# Side-chain changes at a nanobody interface with altered inheritance of mitochondria protein 1

The starting design was a 126-residue nanobody, modelled against altered inheritance of mitochondria protein 1 from Hypocreales, with CDR2 resting on a helical surface and CDR3 running along a strand.

Target sequence: MLSAIYRPRTLLLTRRAPIPPPRRPYTAPPRPQPSPPETPSMSPAEESIAERLRRVLHPTELLVRDVSGGCGSMYAIDIASPAFRGASILKQQRMVNAALGDVMRGWHGLQLNTRVSE

Starting design: QVQLVESGGGLVQAGDSLRLSCAASGRTFSIYSMAWFRQAPGKEREFVAAINWGAGLTYYADSVRGRFTISKDNAKNTVNLRMNSLKSEDTAIYYCAAGTSNPHFVGFGDEFYDYWGQGTQVTVSS

In silico complex, binder last:
Amino acid sequence: MLSAIYRPRTLLLTRRAPIPPPRRPYTAPPRPQPSPPETPSMSPAEESIAERLRRVLHPTELLVRDVSGGCGSMYAIDIASPAFRGASILKQQRMVNAALGDVMRGWHGLQLNTRVSE
Amino acid sequence: QVQLVESGGGLVQAGDSLRLSCAASGRTFSIYSMAWFRQAPGKEREFVAAINWGAGLTYYADSVRGRFTISKDNAKNTVNLRMNSLKSEDTAIYYCAAGTSNPHFVGFGDEFYDYWGQGTQVTVSS
């Protein structure tokens, strides 16, 4: 079966953060110069998805991340919204899919987490 | 391991309906998603429909949306594909697939599925 040669890479979905800057190693580093706070940088595609979700679901917390290595074909979405109050997990996820609509055309996958917020 | 067996394929006329079933056995507690794919002669295998095993959320390829319905029966560890308004373009070998990697993820590509059935032929004559 061709699928035996082609196994999904769960690492793409669990690849959370780049390795953070090295923790202080065995030698004391030079005094760190404070950096300005990093503003989260979203691609235009990630921002477009996020804007649509904000408009429809008014989330209190929202993360949209391309997990396909920049190809724009796989996304992880974590969303908390008061619009989910009283809704089962299935209903919450259906509400997200409805808000996304045709934006999902051509995607290779979706990781979706929803929760109720105030 | 997981074994998948498809059934319900056959020869039908355009406009007809058909129902495919996929029975899962073995370590079925590890299944997080199930999907149908199809492969027409000389073409790449393509996504048809998927269902999240926990919440039951469903996804469809654009070419079948509104005509096909994927559903699950957790008690029987089966997934079904009801195919309405069949077209000659739906002629293919249909494969059932199961994913075991992440309960929150649903893949729309065959690379995300670890276990596969042998396939069942659907032929739609015009």
């Amino acid at each position: 079966m061709l699928s035996a040669i082609y196994r999904p890479r769960t690492l793409l979905l669990t690849r959370r953060a780049p390795i953070p800057p090295p923790r202080r190693p065995y030698t004391a580093p030079p005094r760190p110069q404070p950096s300005p706070p990093e503003t989260p940088s979203m691609s235009p595609a990630e921002e477009s998805i996020a804007e649509r979700l904000r408009r429809v679901l008014h989330p209190t917390e929202l993360l949209v991340r391309d997990v396909s290595g920049g190809c724009g074909s796989m996304y992880a979405i974590d969303i908390a919204s008061p619009a989910f109050r009283g809704a089962s997990i299935l209903k919450q996820q259906r509400m997200v899919n409805a808000a996304l609509g045709d934006v999902m055309r051509g995607w290779h996958g979706l990781q979706l987490n929803t929760r109720v917020s105030e | 391991q997981v074994q998948l067996v498809e059934s319900g394929g056959g020869l039908v006329q355009a406009g007809d309906s058909l129902r495919l079933s996929c029975a899962a056995s073995g370590r079925t507690f590890s299944i997080y998603s199930m999907a149908w794919f199809r492969q027409a002669p000389g073409k790449e295998r393509e996504f048809v429909a998927a269902i999240n095993w926990g919440a039951g959320l469903t996804y469809y390829a654009d070419s079948v949306r509104g005509r096909f319905t994927i559903s699950k029966d957790n008690a029987k560890n089966t997934v079904n594909l009801r195919m309405n308004s069949l077209k000659s373009e739906d002629t293919a070998i249909y494969y059932c697939a199961a994913g075991t990697s992440n309960p929150h993820f649903v893949g729309f590509g065959d690379e995300f599925y670890d276990y596969w059935g042998q396939g069942t032929q659907v032929t739609v004559s015009s």

All structures, and the effect of every change, were computed rather than measured. Numbering is sequential along each chain, and residues are the binder's unless assigned to the target.

In CDR2, Ala55, Leu57 and Tyr59 covered a patch including target Leu90, Gln93 and Asn97, while framework Asp62 formed a salt bridge with target Arg105. In CDR3, His104, Val106 and Phe108 made backbone hydrogen bonds with target Leu112, Leu110 and His108, respectively. Phe105, Phe108 and Phe112 packed around this pairing.

## 1. Y59Q and Y113H

The predicted effect of Y59Q with Y113H, judged against the parent (the best design so far), was a large reduction in binding. Tyr59 had lain against target Asn97, Met104 and Leu110, whereas Tyr113 had no consistent contact. The variant could not be placed reliably. Loss of the Tyr59 ring is the likelier cause, although the changes were not separated.

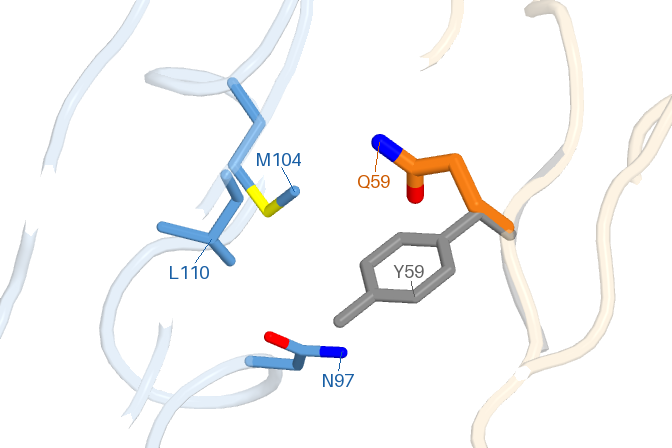
Y59Q on the parent's pose, with the old side chain gray, the new one orange and target Asn97, Met104 and Leu110 blue. In every panel, a dashed line is a polar contact in that particular model; the text goes by what most predictions agree on, which may be fewer bonds.

## 2. F112Q

For F112Q, the prediction was essentially no change in affinity. Phe112 had touched target Met74 and His108, and glutamine kept only the former. The binder shifted, losing the Ala55 contact with target Leu90, but Gly109 and Glu111 gained hydrogen bonds to target His108, and Phe108 reached target Leu110. These gains may have balanced the losses. The parent was retained.

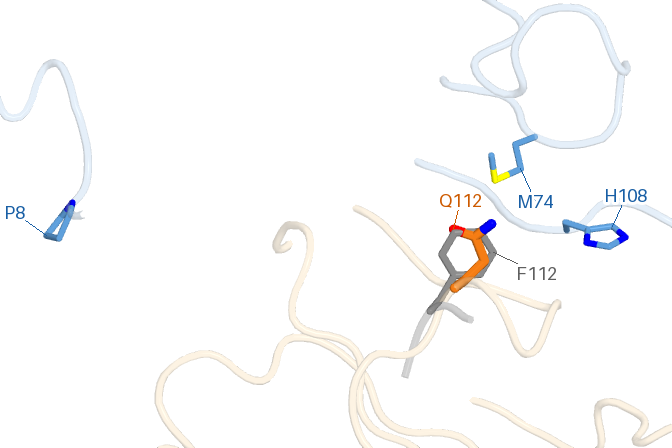
F112Q beside target Pro8, Met74 and His108.

## 3. V106L

After V106L, the modelled interface was plausibly far less stable. Val106 had paired its backbone with target Leu110, and no dependable arrangement emerged with leucine. Valine's β-branched side chain favors an extended backbone, which may have supported the pairing.

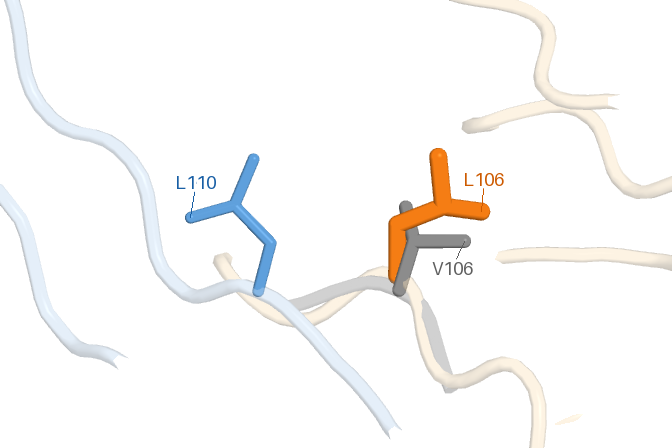
V106L on the parent's pose, beside target Leu110.

## 4. F112G

The F112G variant, modelled with the target, seemed a much weaker binder. The ring that had met target Met74 and His108 was gone, and the binder's position became uncertain. Since glutamine was tolerated, the cause was probably the absence of any side chain, or glycine's added flexibility.

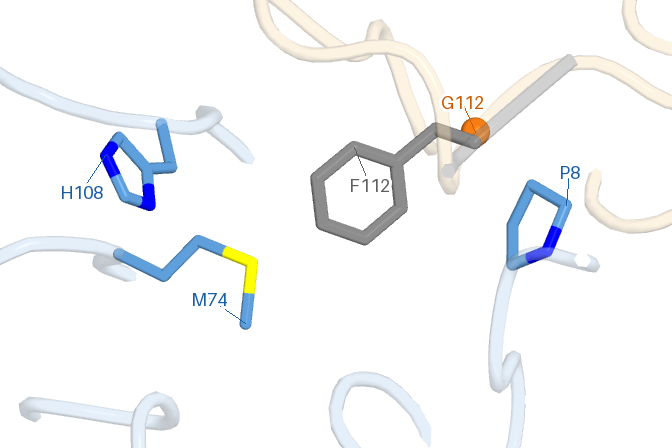
F112G on the parent's pose, near target Met74 and His108.

## 5. F108M

The computed effect of F108M on binding was a large reduction. Phe108 had fitted against target Met104, Trp107, His108 and Gly109, and methionine gave no well-defined complex. Hydrophobicity alone therefore seemed insufficient at a site that may need a broad, rigid ring.

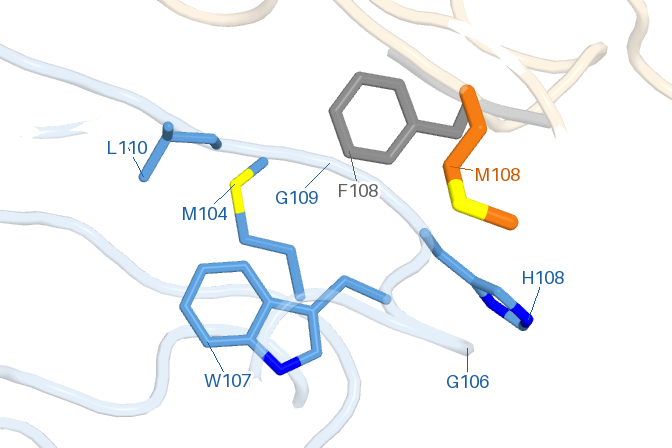
F108M on the parent's pose, among target Met104, Trp107, His108 and Gly109.

## 6. G107T

For G107T, the predicted outcome was a severe loss of affinity. Gly107 had only grazed target His108 and Gly109, yet the variant had no reliable placement. Lying between two backbone-paired residues, glycine may allow a conformation or close approach that threonine cannot.

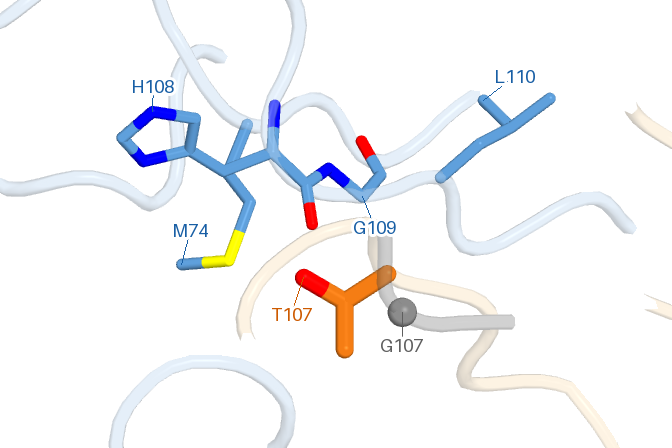
G107T on the parent's pose, near target His108 and Gly109.

## 7. F108E

The interface after F108E was expected to be far less stable. No convincing complex remained once the ring beside target Met104 and Trp107 was replaced. Glutamate would offer less packing surface and bring a charge that is costly to bury.

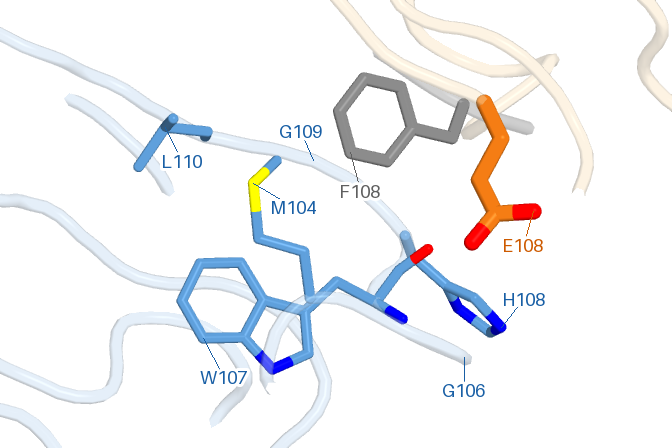
F108E on the parent's pose, among target Met104, Trp107 and His108.

## 8. G56R and E111M

The variant carrying G56R and E111M appeared, as modelled, to bind much more weakly. Gly56 had lightly touched target Leu90, as Glu111 had target His108, and the new binding geometry was unresolved. Crowding by arginine or loss of the carboxylate could have contributed, but neither change was tested alone.

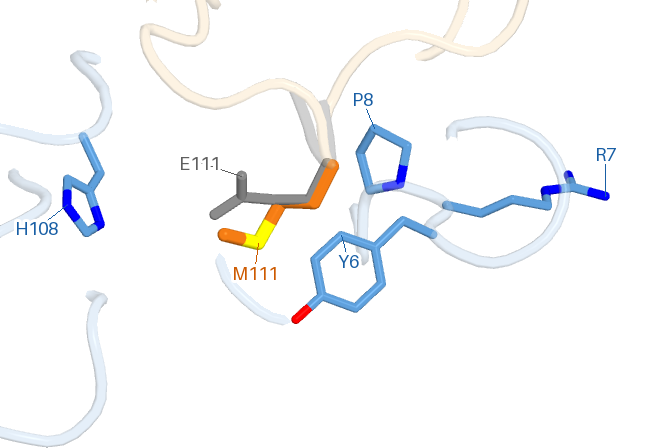
E111M on the parent's pose, with target Tyr6, Arg7, Pro8 and His108.

## 9. E111Y

Judged against the parent, E111Y reduced predicted binding. In place of glutamate's marginal contact with target His108, tyrosine made hydrogen bonds involving backbone atoms with target Arg23 and Arg31. The binder shifted, however, and Phe108 left target Met104. The new bonds apparently did not repay that disturbance or the lost charge.

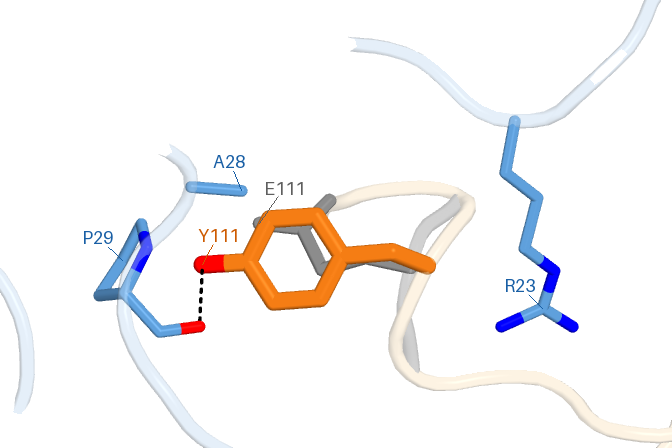
E111Y near target Arg23, Ala28 and Pro29, with the parent laid onto the new pose.

## 10. F105M

F105M brought a large predicted loss of affinity. Phe105 had spanned target Met74, Gly109, Leu110 and Gln111, and with methionine the binder could not be positioned with confidence. A flexible chain probably covered this strand surface less well than a flat ring.

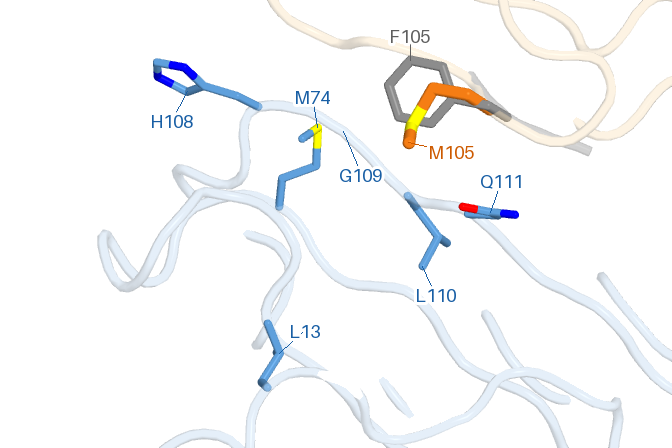
F105M among target Met74, Gly109, Leu110 and Gln111.

## 11. H104L and F112Q

After H104L with F112Q, the computed interface was plausibly more stable, and this variant became the parent. The binder adopted a different pose. Leu104 gave up histidine's hydrogen bond to target Asn113 but still packed there, kept the backbone bond to target Leu112 and added contact with target Gln111. Gln112 only brushed target Arg31, Met74 and His108.

Because F112Q alone had been neutral, H104L probably supplied the gain, although the two may have cooperated. Leucine can lie against the nonpolar portions of amide side chains, which may explain its fit to an apparently polar site.

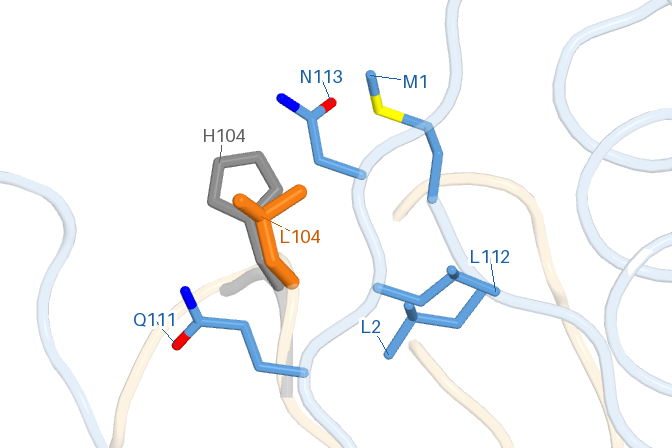
H104L beside target Gln111, Leu112 and Asn113, with the parent laid onto the new pose.

## 12. S101T

Modelled in the complex, the S101T variant seemed a stronger binder, and the change was carried forward. Ser101 had rested against target Arg31, whereas threonine met target Pro32 in a shifted pose. Its extra methyl group plausibly suited the nonpolar proline ring.

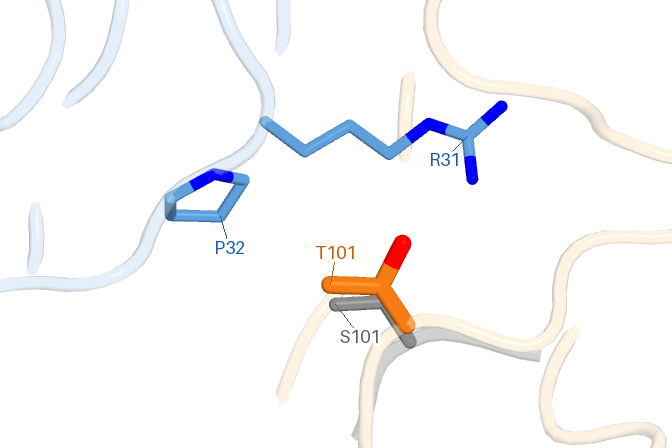
S101T beside target Arg31 and Pro32, with the parent laid onto the new pose.

## 13. A55V

The predicted effect of A55V on binding was an improvement, and it too was kept. Alanine had reached only target Leu90, while valine also engaged target Ile89. The modest enlargement probably buried more of this hydrophobic helical patch.

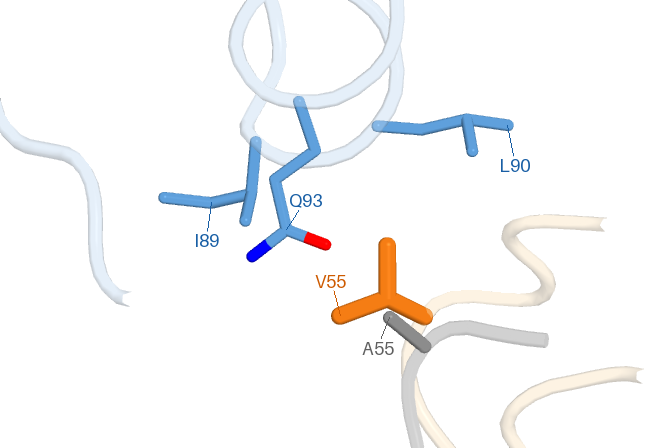
A55V against target Ile89, Leu90 and Gln93.

## 14. Q112L

For Q112L, the computed outcome was a large loss of affinity. Leucine still contacted target Met74, but the binder moved and Leu104 lost its backbone bond to target Leu112. Disturbed strand pairing may explain the loss. Hydrophobicity itself is an unlikely cause, since phenylalanine had served here earlier.

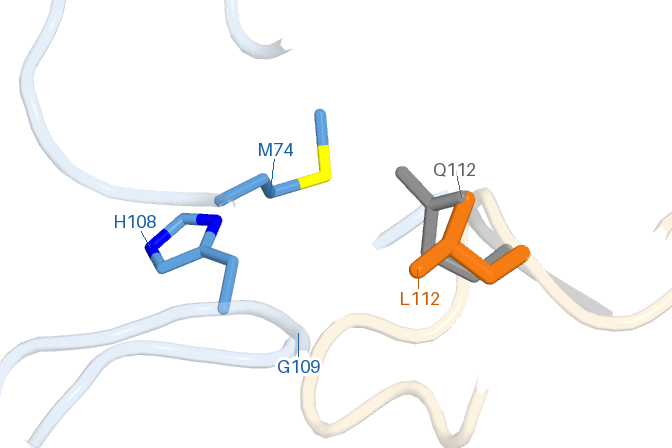
Q112L near target Met74, His108 and Gly109, with the parent laid onto the new pose.

## 15. F108H

With F108H, the interface was predicted to be much less stable. In this parent, Phe108 lay along target Trp107 through Leu110, and histidine left the binding mode undefined. Its ring, though aromatic, may have been too small or too polar.

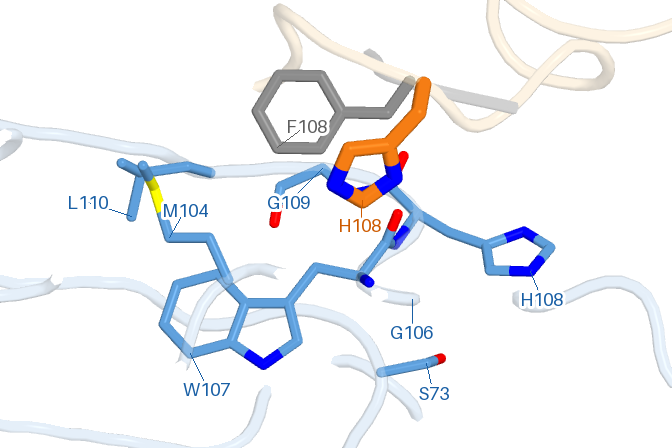
F108H on the parent's pose, along target Trp107, His108, Gly109 and Leu110.

## 16. L104N

The modelled L104N variant was seemingly a far weaker binder. Asparagine kept the backbone bond to target Leu112 and gained a hydrogen bond to target Asn113, but the pose shifted and packing against target Gln111 disappeared. These contacts resembled those of the original histidine, again suggesting that nonpolar coverage was worth more here than the extra bond.

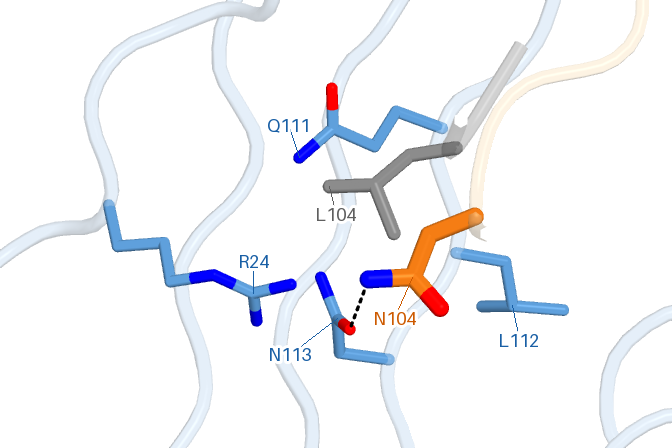
L104N with target Arg24, Gln111, Leu112 and Asn113.

## 17. G107H

Relative to the parent, G107H sharply reduced expected binding. Glycine again only skirted target His108 and Gly109, and its replacement yielded no trustworthy pose. The similar result with threonine pointed to a constraint on space or backbone shape.

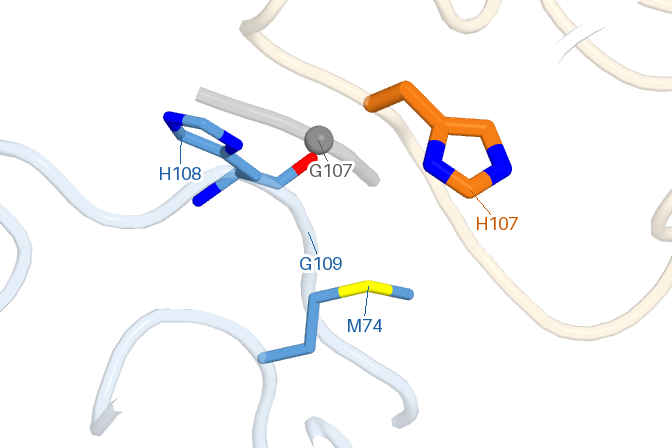
G107H near target Met74, His108 and Gly109.

## 18. F108Q and E111W

For F108Q with E111W, the prediction was a heavy loss of affinity. Phe108 had covered target Trp107 through Leu110, while Glu111 by now lay against target Ala28 and Pro29 and hydrogen-bonded to target His108. The variant's placement was uncertain. Earlier replacements at each position had been unfavorable, so either change could have been responsible.

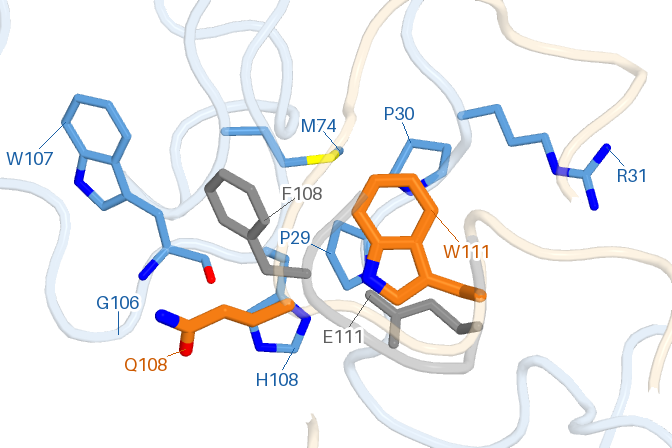
F108Q and E111W on the parent's pose, with target Pro29, Arg31, Trp107 and His108.

## The final design and what the predictions favored

The best design was variant 13, combining A55V, S101T, H104L and F112Q. It was predicted to bind far better than the starting design, through a confidently modelled interface.

Final design: QVQLVESGGGLVQAGDSLRLSCAASGRTFSIYSMAWFRQAPGKEREFVAAINWGVGLTYYADSVRGRFTISKDNAKNTVNLRMNSLKSEDTAIYYCAAGTTNPLFVGFGDEQYDYWGQGTQVTVSS

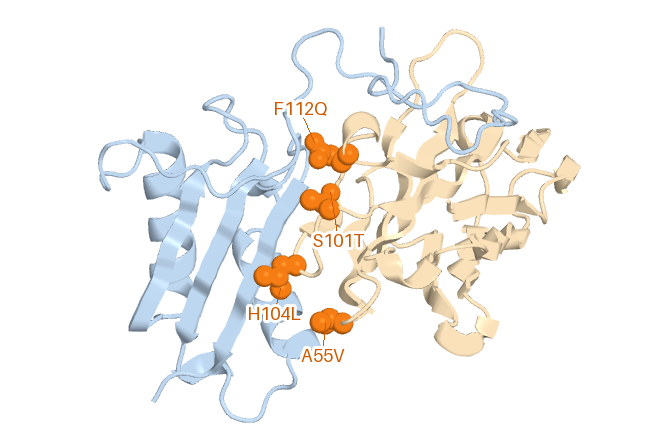
The final complex, with the target pale blue, the binder pale orange and the changed side chains as orange spheres.

The predictions favored a CDR3 whose backbone paired with target His108, Leu110 and Leu112, supported by β-branched Val106, glycine at 107 and phenyl rings at 105 and 108. Modest nonpolar additions suited the surroundings: Leu104 against target Gln111 and Asn113, Thr101 against target Pro32, and Val55 against target Ile89 and Leu90. Leu57 and Tyr59 completed the helical contact. Glu111 hydrogen-bonded to target His108, while Asp62 and Asp114, neither of them varied, formed salt bridges with target Arg105 and Arg31. Position 112 accepted glutamine or, in the starting design, phenylalanine.

The changes to avoid, on these predictions, were replacing the ring at 105 or 108, enlarging 106 or 107, introducing asparagine at 104 or tyrosine at 111, and placing glycine or leucine at 112.